The target is a bacterial DUF6434 domain-containing protein.

Target sequence: MDKFNWHSELLKGNTIITANYKNTQNVRRFFQSHFGTNFKMNREFMAWLKTNVGKTLGDAIREFENKK

Starting nanobody, numbered sequentially along the chain: EVQLVESGGGLVQPGGSLRLSCAASGRISSSYTMGWYRQAPGKGRELVAGISGDGRYIGYADSVKGRFTISRDNAKNTLYLQMNSLRPEDTAVYYCAFKRYSGDGGVIIPYTYWGQGTLVTVSS

All structures and binding outcomes here are computed predictions, not measurements.

Q: What do S52A in the nanobody's CDR2 and Y101P and I108L in its CDR3 do?

A: Predicted binding is sharply reduced, and no reliable complex emerges. In the starting design, Y101 lies against the target's G13 and N14 and hydrogen-bonds to their backbone, while I108 rests on target H34 and I61. Proline removes the aromatic ring and constrains the loop, a plausible cost, though the three mutations cannot be separated.

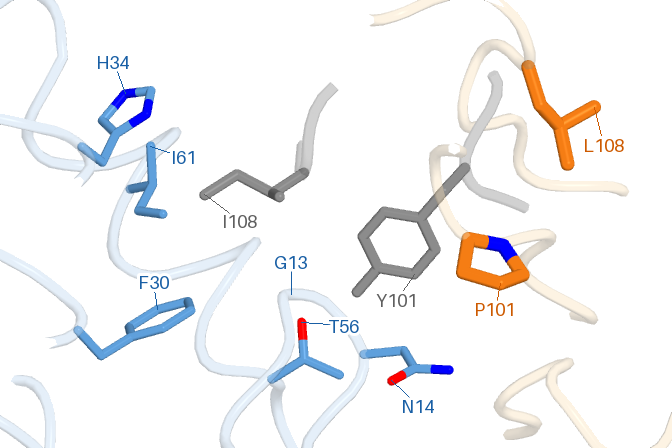
Y101P and I108L overlaid on the earlier pose near target G13, N14, H34 and I61, with old side chains gray, new ones orange and target residues blue. Here and below, any dashes link polar atoms that lie close in one sampled model; the discussion ignores those that don't recur across predictions.

Q: How about S52T, R56N and I108T?

A: This design scores far below the start and has no dependable pose. Asparagine lacks the charge behind R56's salt bridge to target D2, and threonine offers less hydrophobic surface than I108 to target H34 and I61. Either could matter.

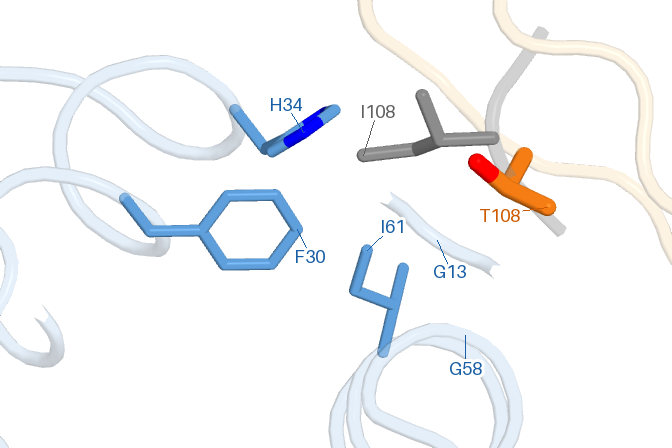
I108T beside target F30, H34 and I61.

Q: What happens with Y57N and T112A?

A: Predicted affinity drops steeply, with no convincing docking. The binder's Y57 packs against D2 and F4 near the target's N-terminus, whereas T112 only grazes target R62. Losing the ring is the likelier cause.

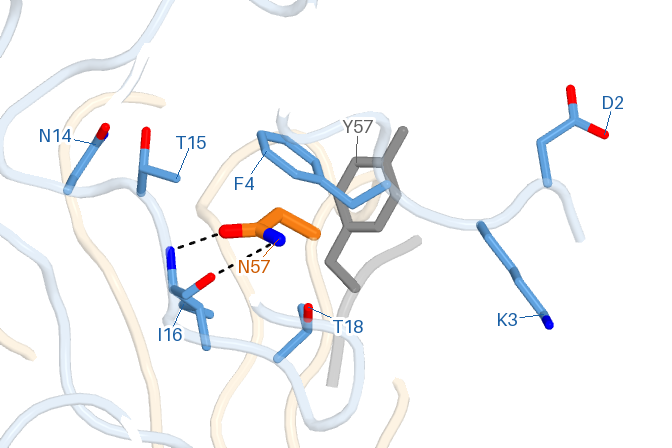
Y57N with target D2, K3 and F4.

Q: What about T33P in CDR1 with K99R in CDR3?

A: The pair is predicted to bind more tightly and becomes the working design. P33 gives up threonine's hydrogen bond to the target's N14 backbone, but packs against N14 as well as I16 and T56. R99 keeps lysine's salt bridge to target D59 and, in this model, no longer sits close to the like-charged target R62.

Nearby, the binder's Y101 gains packing on target G58 and a hydrogen bond to D59, although some other contacts are lost. Proline may firm up CDR1, and arginine may pair better with the acid, but neither is tested alone.

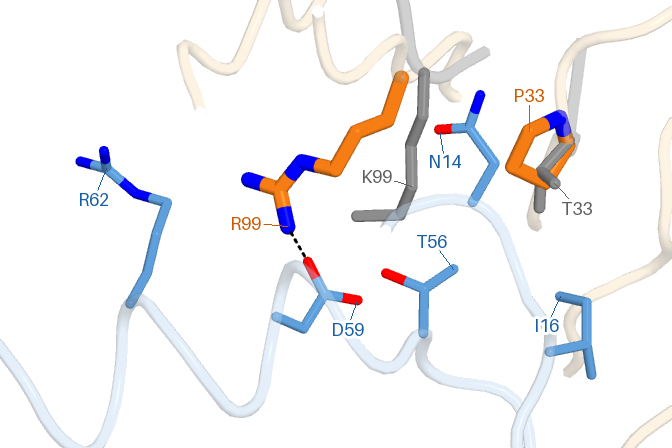
T33P and K99R among target N14, I16, T56, D59 and R62.

Q: How do Y101N and I108A fare?

A: They score below the working design. Y101 spreads across target G13, G58, D59 and R62, but N101 makes only a hydrogen bond to N14. A108 leaves target H34 and I61 and merely brushes G13. Small gains elsewhere apparently cannot replace the packing of the larger side chains.

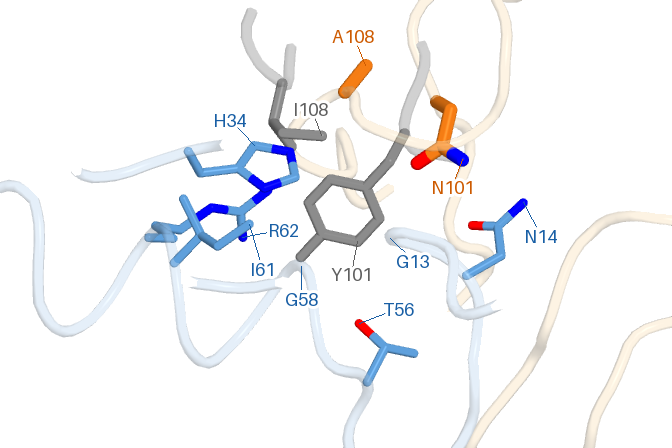
Y101N and I108A near target G13, N14, H34 and I61.

Q: What comes of R56Q, R100K and Y101L?

A: The design is predicted to bind much more weakly and finds no trustworthy pose. Glutamine cannot form R56's salt bridge with target D2, and R100 has little contact to lose. Leucine is hydrophobic, but may be a poor substitute for Y101's flat ring against the target's G13 and G58.

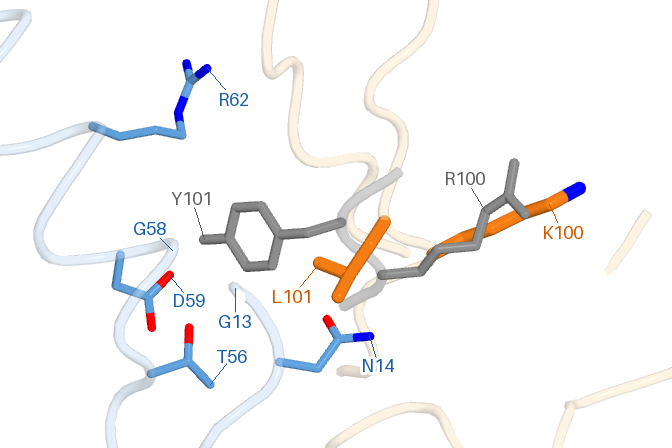
Y101L and R100K placed on the earlier pose by target G13, N14, G58 and D59.

Q: And I58S, Y101F and P110E?

A: Predicted binding is improved, and all three are carried forward. F101 loses tyrosine's hydrogen bonds but packs on target G13, N14, T56 and G58, suggesting that the ring is what counts. S58, like the isoleucine before it, only skims target I16 and T18. E110 trades proline's packing on target R62 for a spot near the like-charged D59, which looks unfavorable. The contacts do not explain the gain.

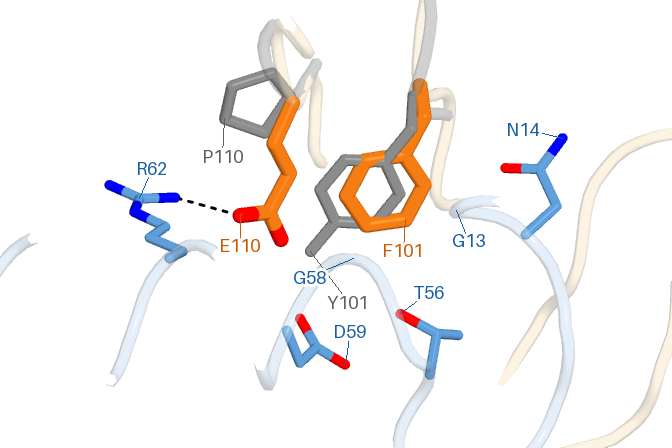
Y101F and P110E with target G13, N14, T56, G58, D59 and R62.

Q: What do I51A, S52T and Y57F do to CDR2?

A: Predicted affinity decreases greatly, and the complex cannot be placed reliably. The binder's I51 and S52 hardly reach target I16, and phenylalanine keeps the ring that Y57 lays on target D2, K3 and F4. The old contacts give no clear explanation, though the loop's own shape may be sensitive.

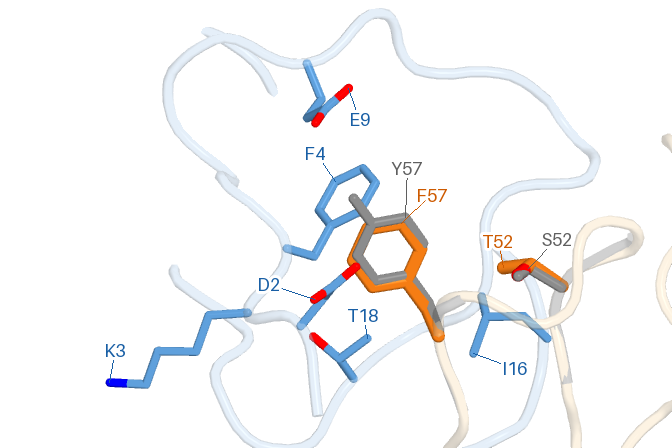
Y57F and S52T superposed on the earlier pose near target D2, K3, F4 and I16.

Q: What is the effect of F101Y with G106T?

A: Predicted binding is essentially unchanged, so the working design stays. Y101 packs as phenylalanine does and adds a hydrogen bond to target T56, while T106 preserves glycine's backbone hydrogen bond to target H34. Either aromatic residue seems to suit position 101.

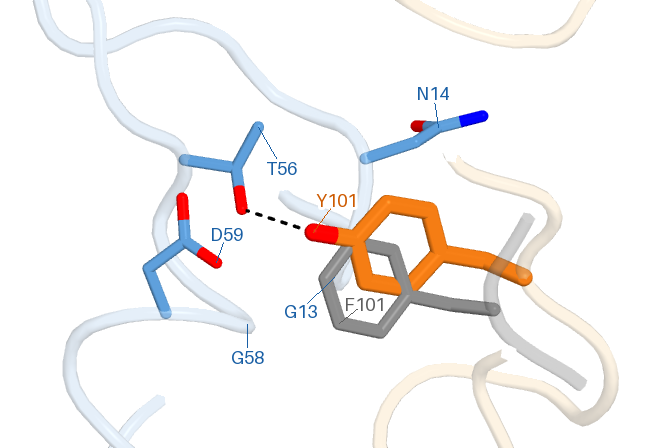
F101Y against target G13, N14, T56 and G58.

Q: How does the binder respond to G50D, R56E and R99K?

A: It scores far below the working design, without a credible pose. R56E turns a salt bridge partner for target D2 into a like charge. G50D puts a charged side chain where glycine just reaches target I16 and G54, and R99K alters the partner of target D59. Any of these could contribute.

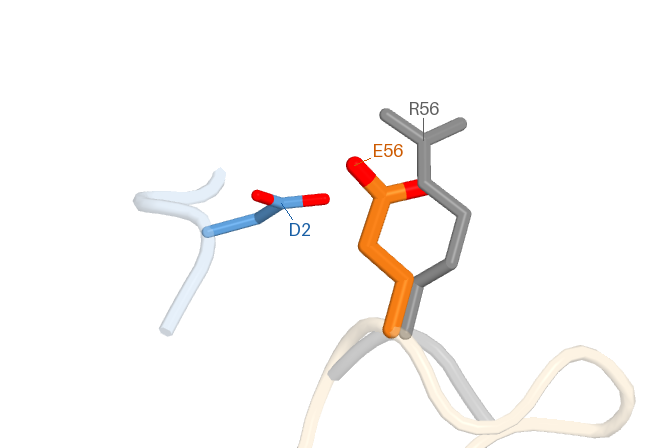
R56E set on the earlier pose beside target D2.

Q: What about S31F, Y57D and G105N?

A: Predicted binding falls heavily, and the docking is uncertain. Aspartate replaces Y57's ring with a negative charge near target D2, a likely mismatch. The binder's S31 bonds to target N14 through its backbone and G105 only grazes target S33, so their part is harder to judge.

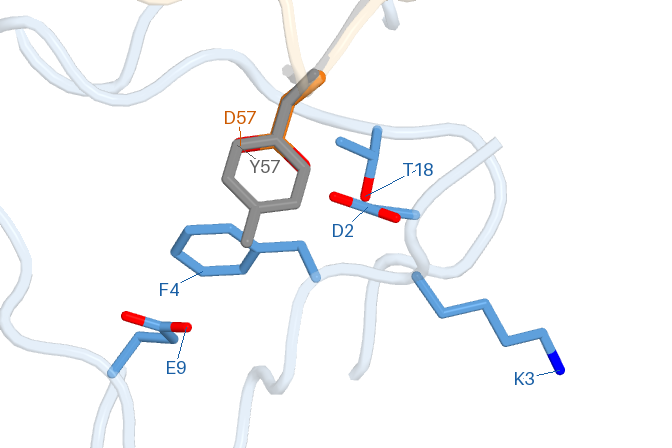
Y57D mapped onto the earlier pose near target D2, K3 and F4.

Q: What happens with G59F and G105S?

A: The pair is predicted to bind far more weakly, with no settled pose. The binder's G59 lightly touches target I16, I17, V53 and G54, and there may be no room for a ring. Replacing G105 could also restrict how CDR3 bends.

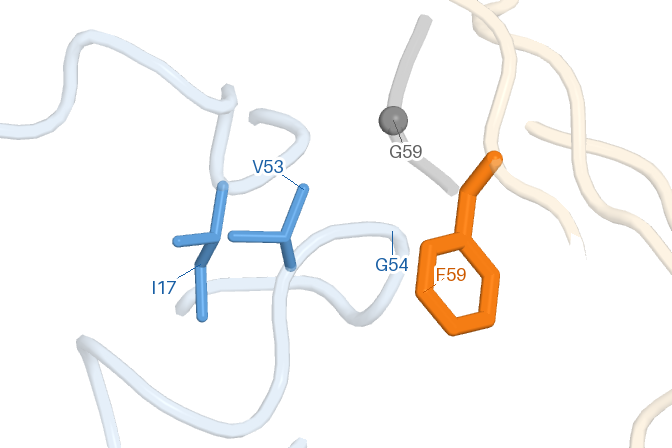
G59F next to target I17, V53 and G54.

Q: How do G50A, R99K and D104N compare?

A: Predicted affinity decreases sharply. A50 now presses on target G54, K99 retains the salt bridge to target D59, and N104 just reaches target K12. The binder's P33 loses its packing on target T56. These shifts look small for such a loss, though even a methyl group at position 50 might nudge the surfaces apart.

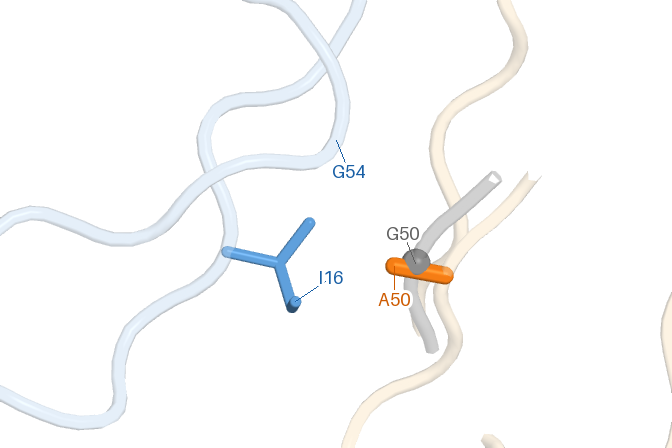
G50A by target I16 and G54.

Q: What follows from G50L, G59N and D104Y?

A: The design scores far below the working one and yields no reliable complex. D104 has no steady target contact to lose. Both glycines lie close to target I16 and G54, so crowding by the new side chains is a reasonable guess.

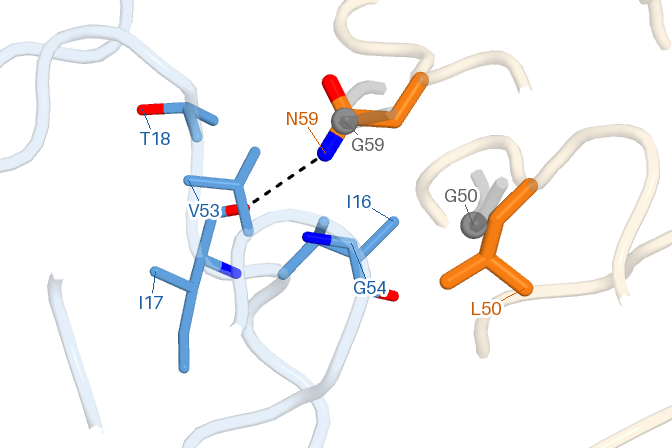
G59N and G50L near target I16, I17, V53 and G54.

Q: What do R56T and Y57P do together?

A: Predicted binding is greatly reduced, leaving the pose unresolved. The mutations remove both the charge that pairs with target D2 and the ring that covers target D2, K3 and F4. Proline may also distort CDR2.

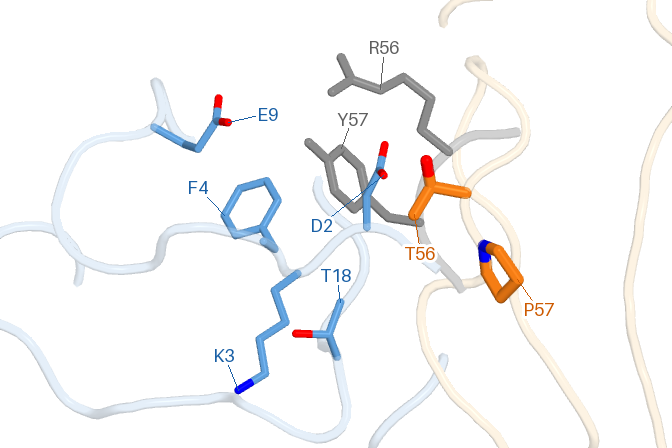
R56T and Y57P overlaid on the earlier pose by target D2, K3 and F4.

Q: How about Y32F and V107I?

A: Predicted affinity increases, and both mutations are kept. V107 has no steady contact, but the larger I107 packs against F30, H34 and I61 on the target's helices. The binder's G105 gains a backbone hydrogen bond to target G13, and E110 no longer lies near target D59, although P33 and F101 each lose some packing. F32 makes no lasting contact, so better filling of the hydrophobic patch by I107 is the likelier explanation, though it is not isolated.

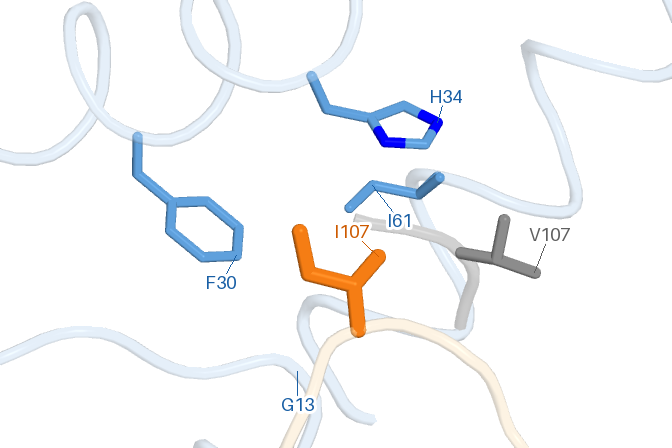
V107I with target G13, F30, H34 and I61, the old binder laid onto the new pose.

The best design overall carries Y32F, T33P, I58S, K99R, Y101F, V107I and P110E. It scores far above the start, and its interface is modelled with confidence.

Final sequence: EVQLVESGGGLVQPGGSLRLSCAASGRISSSFPMGWYRQAPGKGRELVAGISGDGRYSGYADSVKGRFTISRDNAKNTLYLQMNSLRPEDTAVYYCAFRRFSGDGGIIIEYTYWGQGTLVTVSS

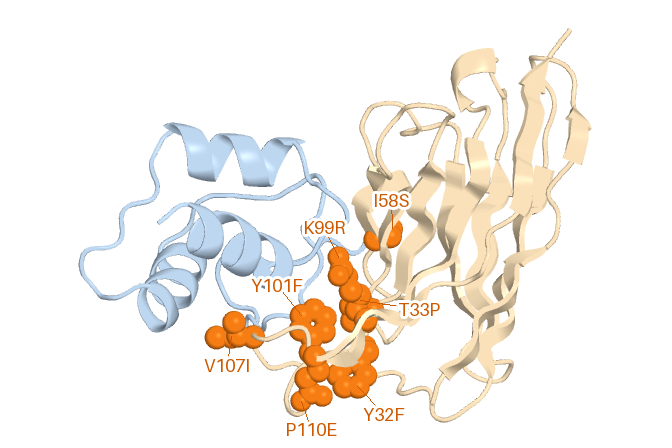
The final complex, with the target pale blue, the binder pale orange and side chains that differ from the start as orange spheres.

Against this target, the predictions favor an interface led by CDR3: an aromatic ring at 101 over target G13, N14 and T56, arginine at 99 paired with target D59, and isoleucine at 107 against target F30, H34 and I61. The backbone of binder residues 104 to 106 hydrogen-bonds to target K12 and G13. Around this core, the binder's S31 and P33 meet target N14, framework L47 rests on target G54 and K55, and Y57 packs on target F4.

The predictions argue against a non-aromatic residue at 101, any side chain on the binder's G50 or G59, and replacing its S52, Y57, G105 or I108. Keeping R56 also looks prudent, although its salt bridge is absent from the final model. Every design tested changes several residues at once, so these are patterns across designs, and no single position's contribution is established.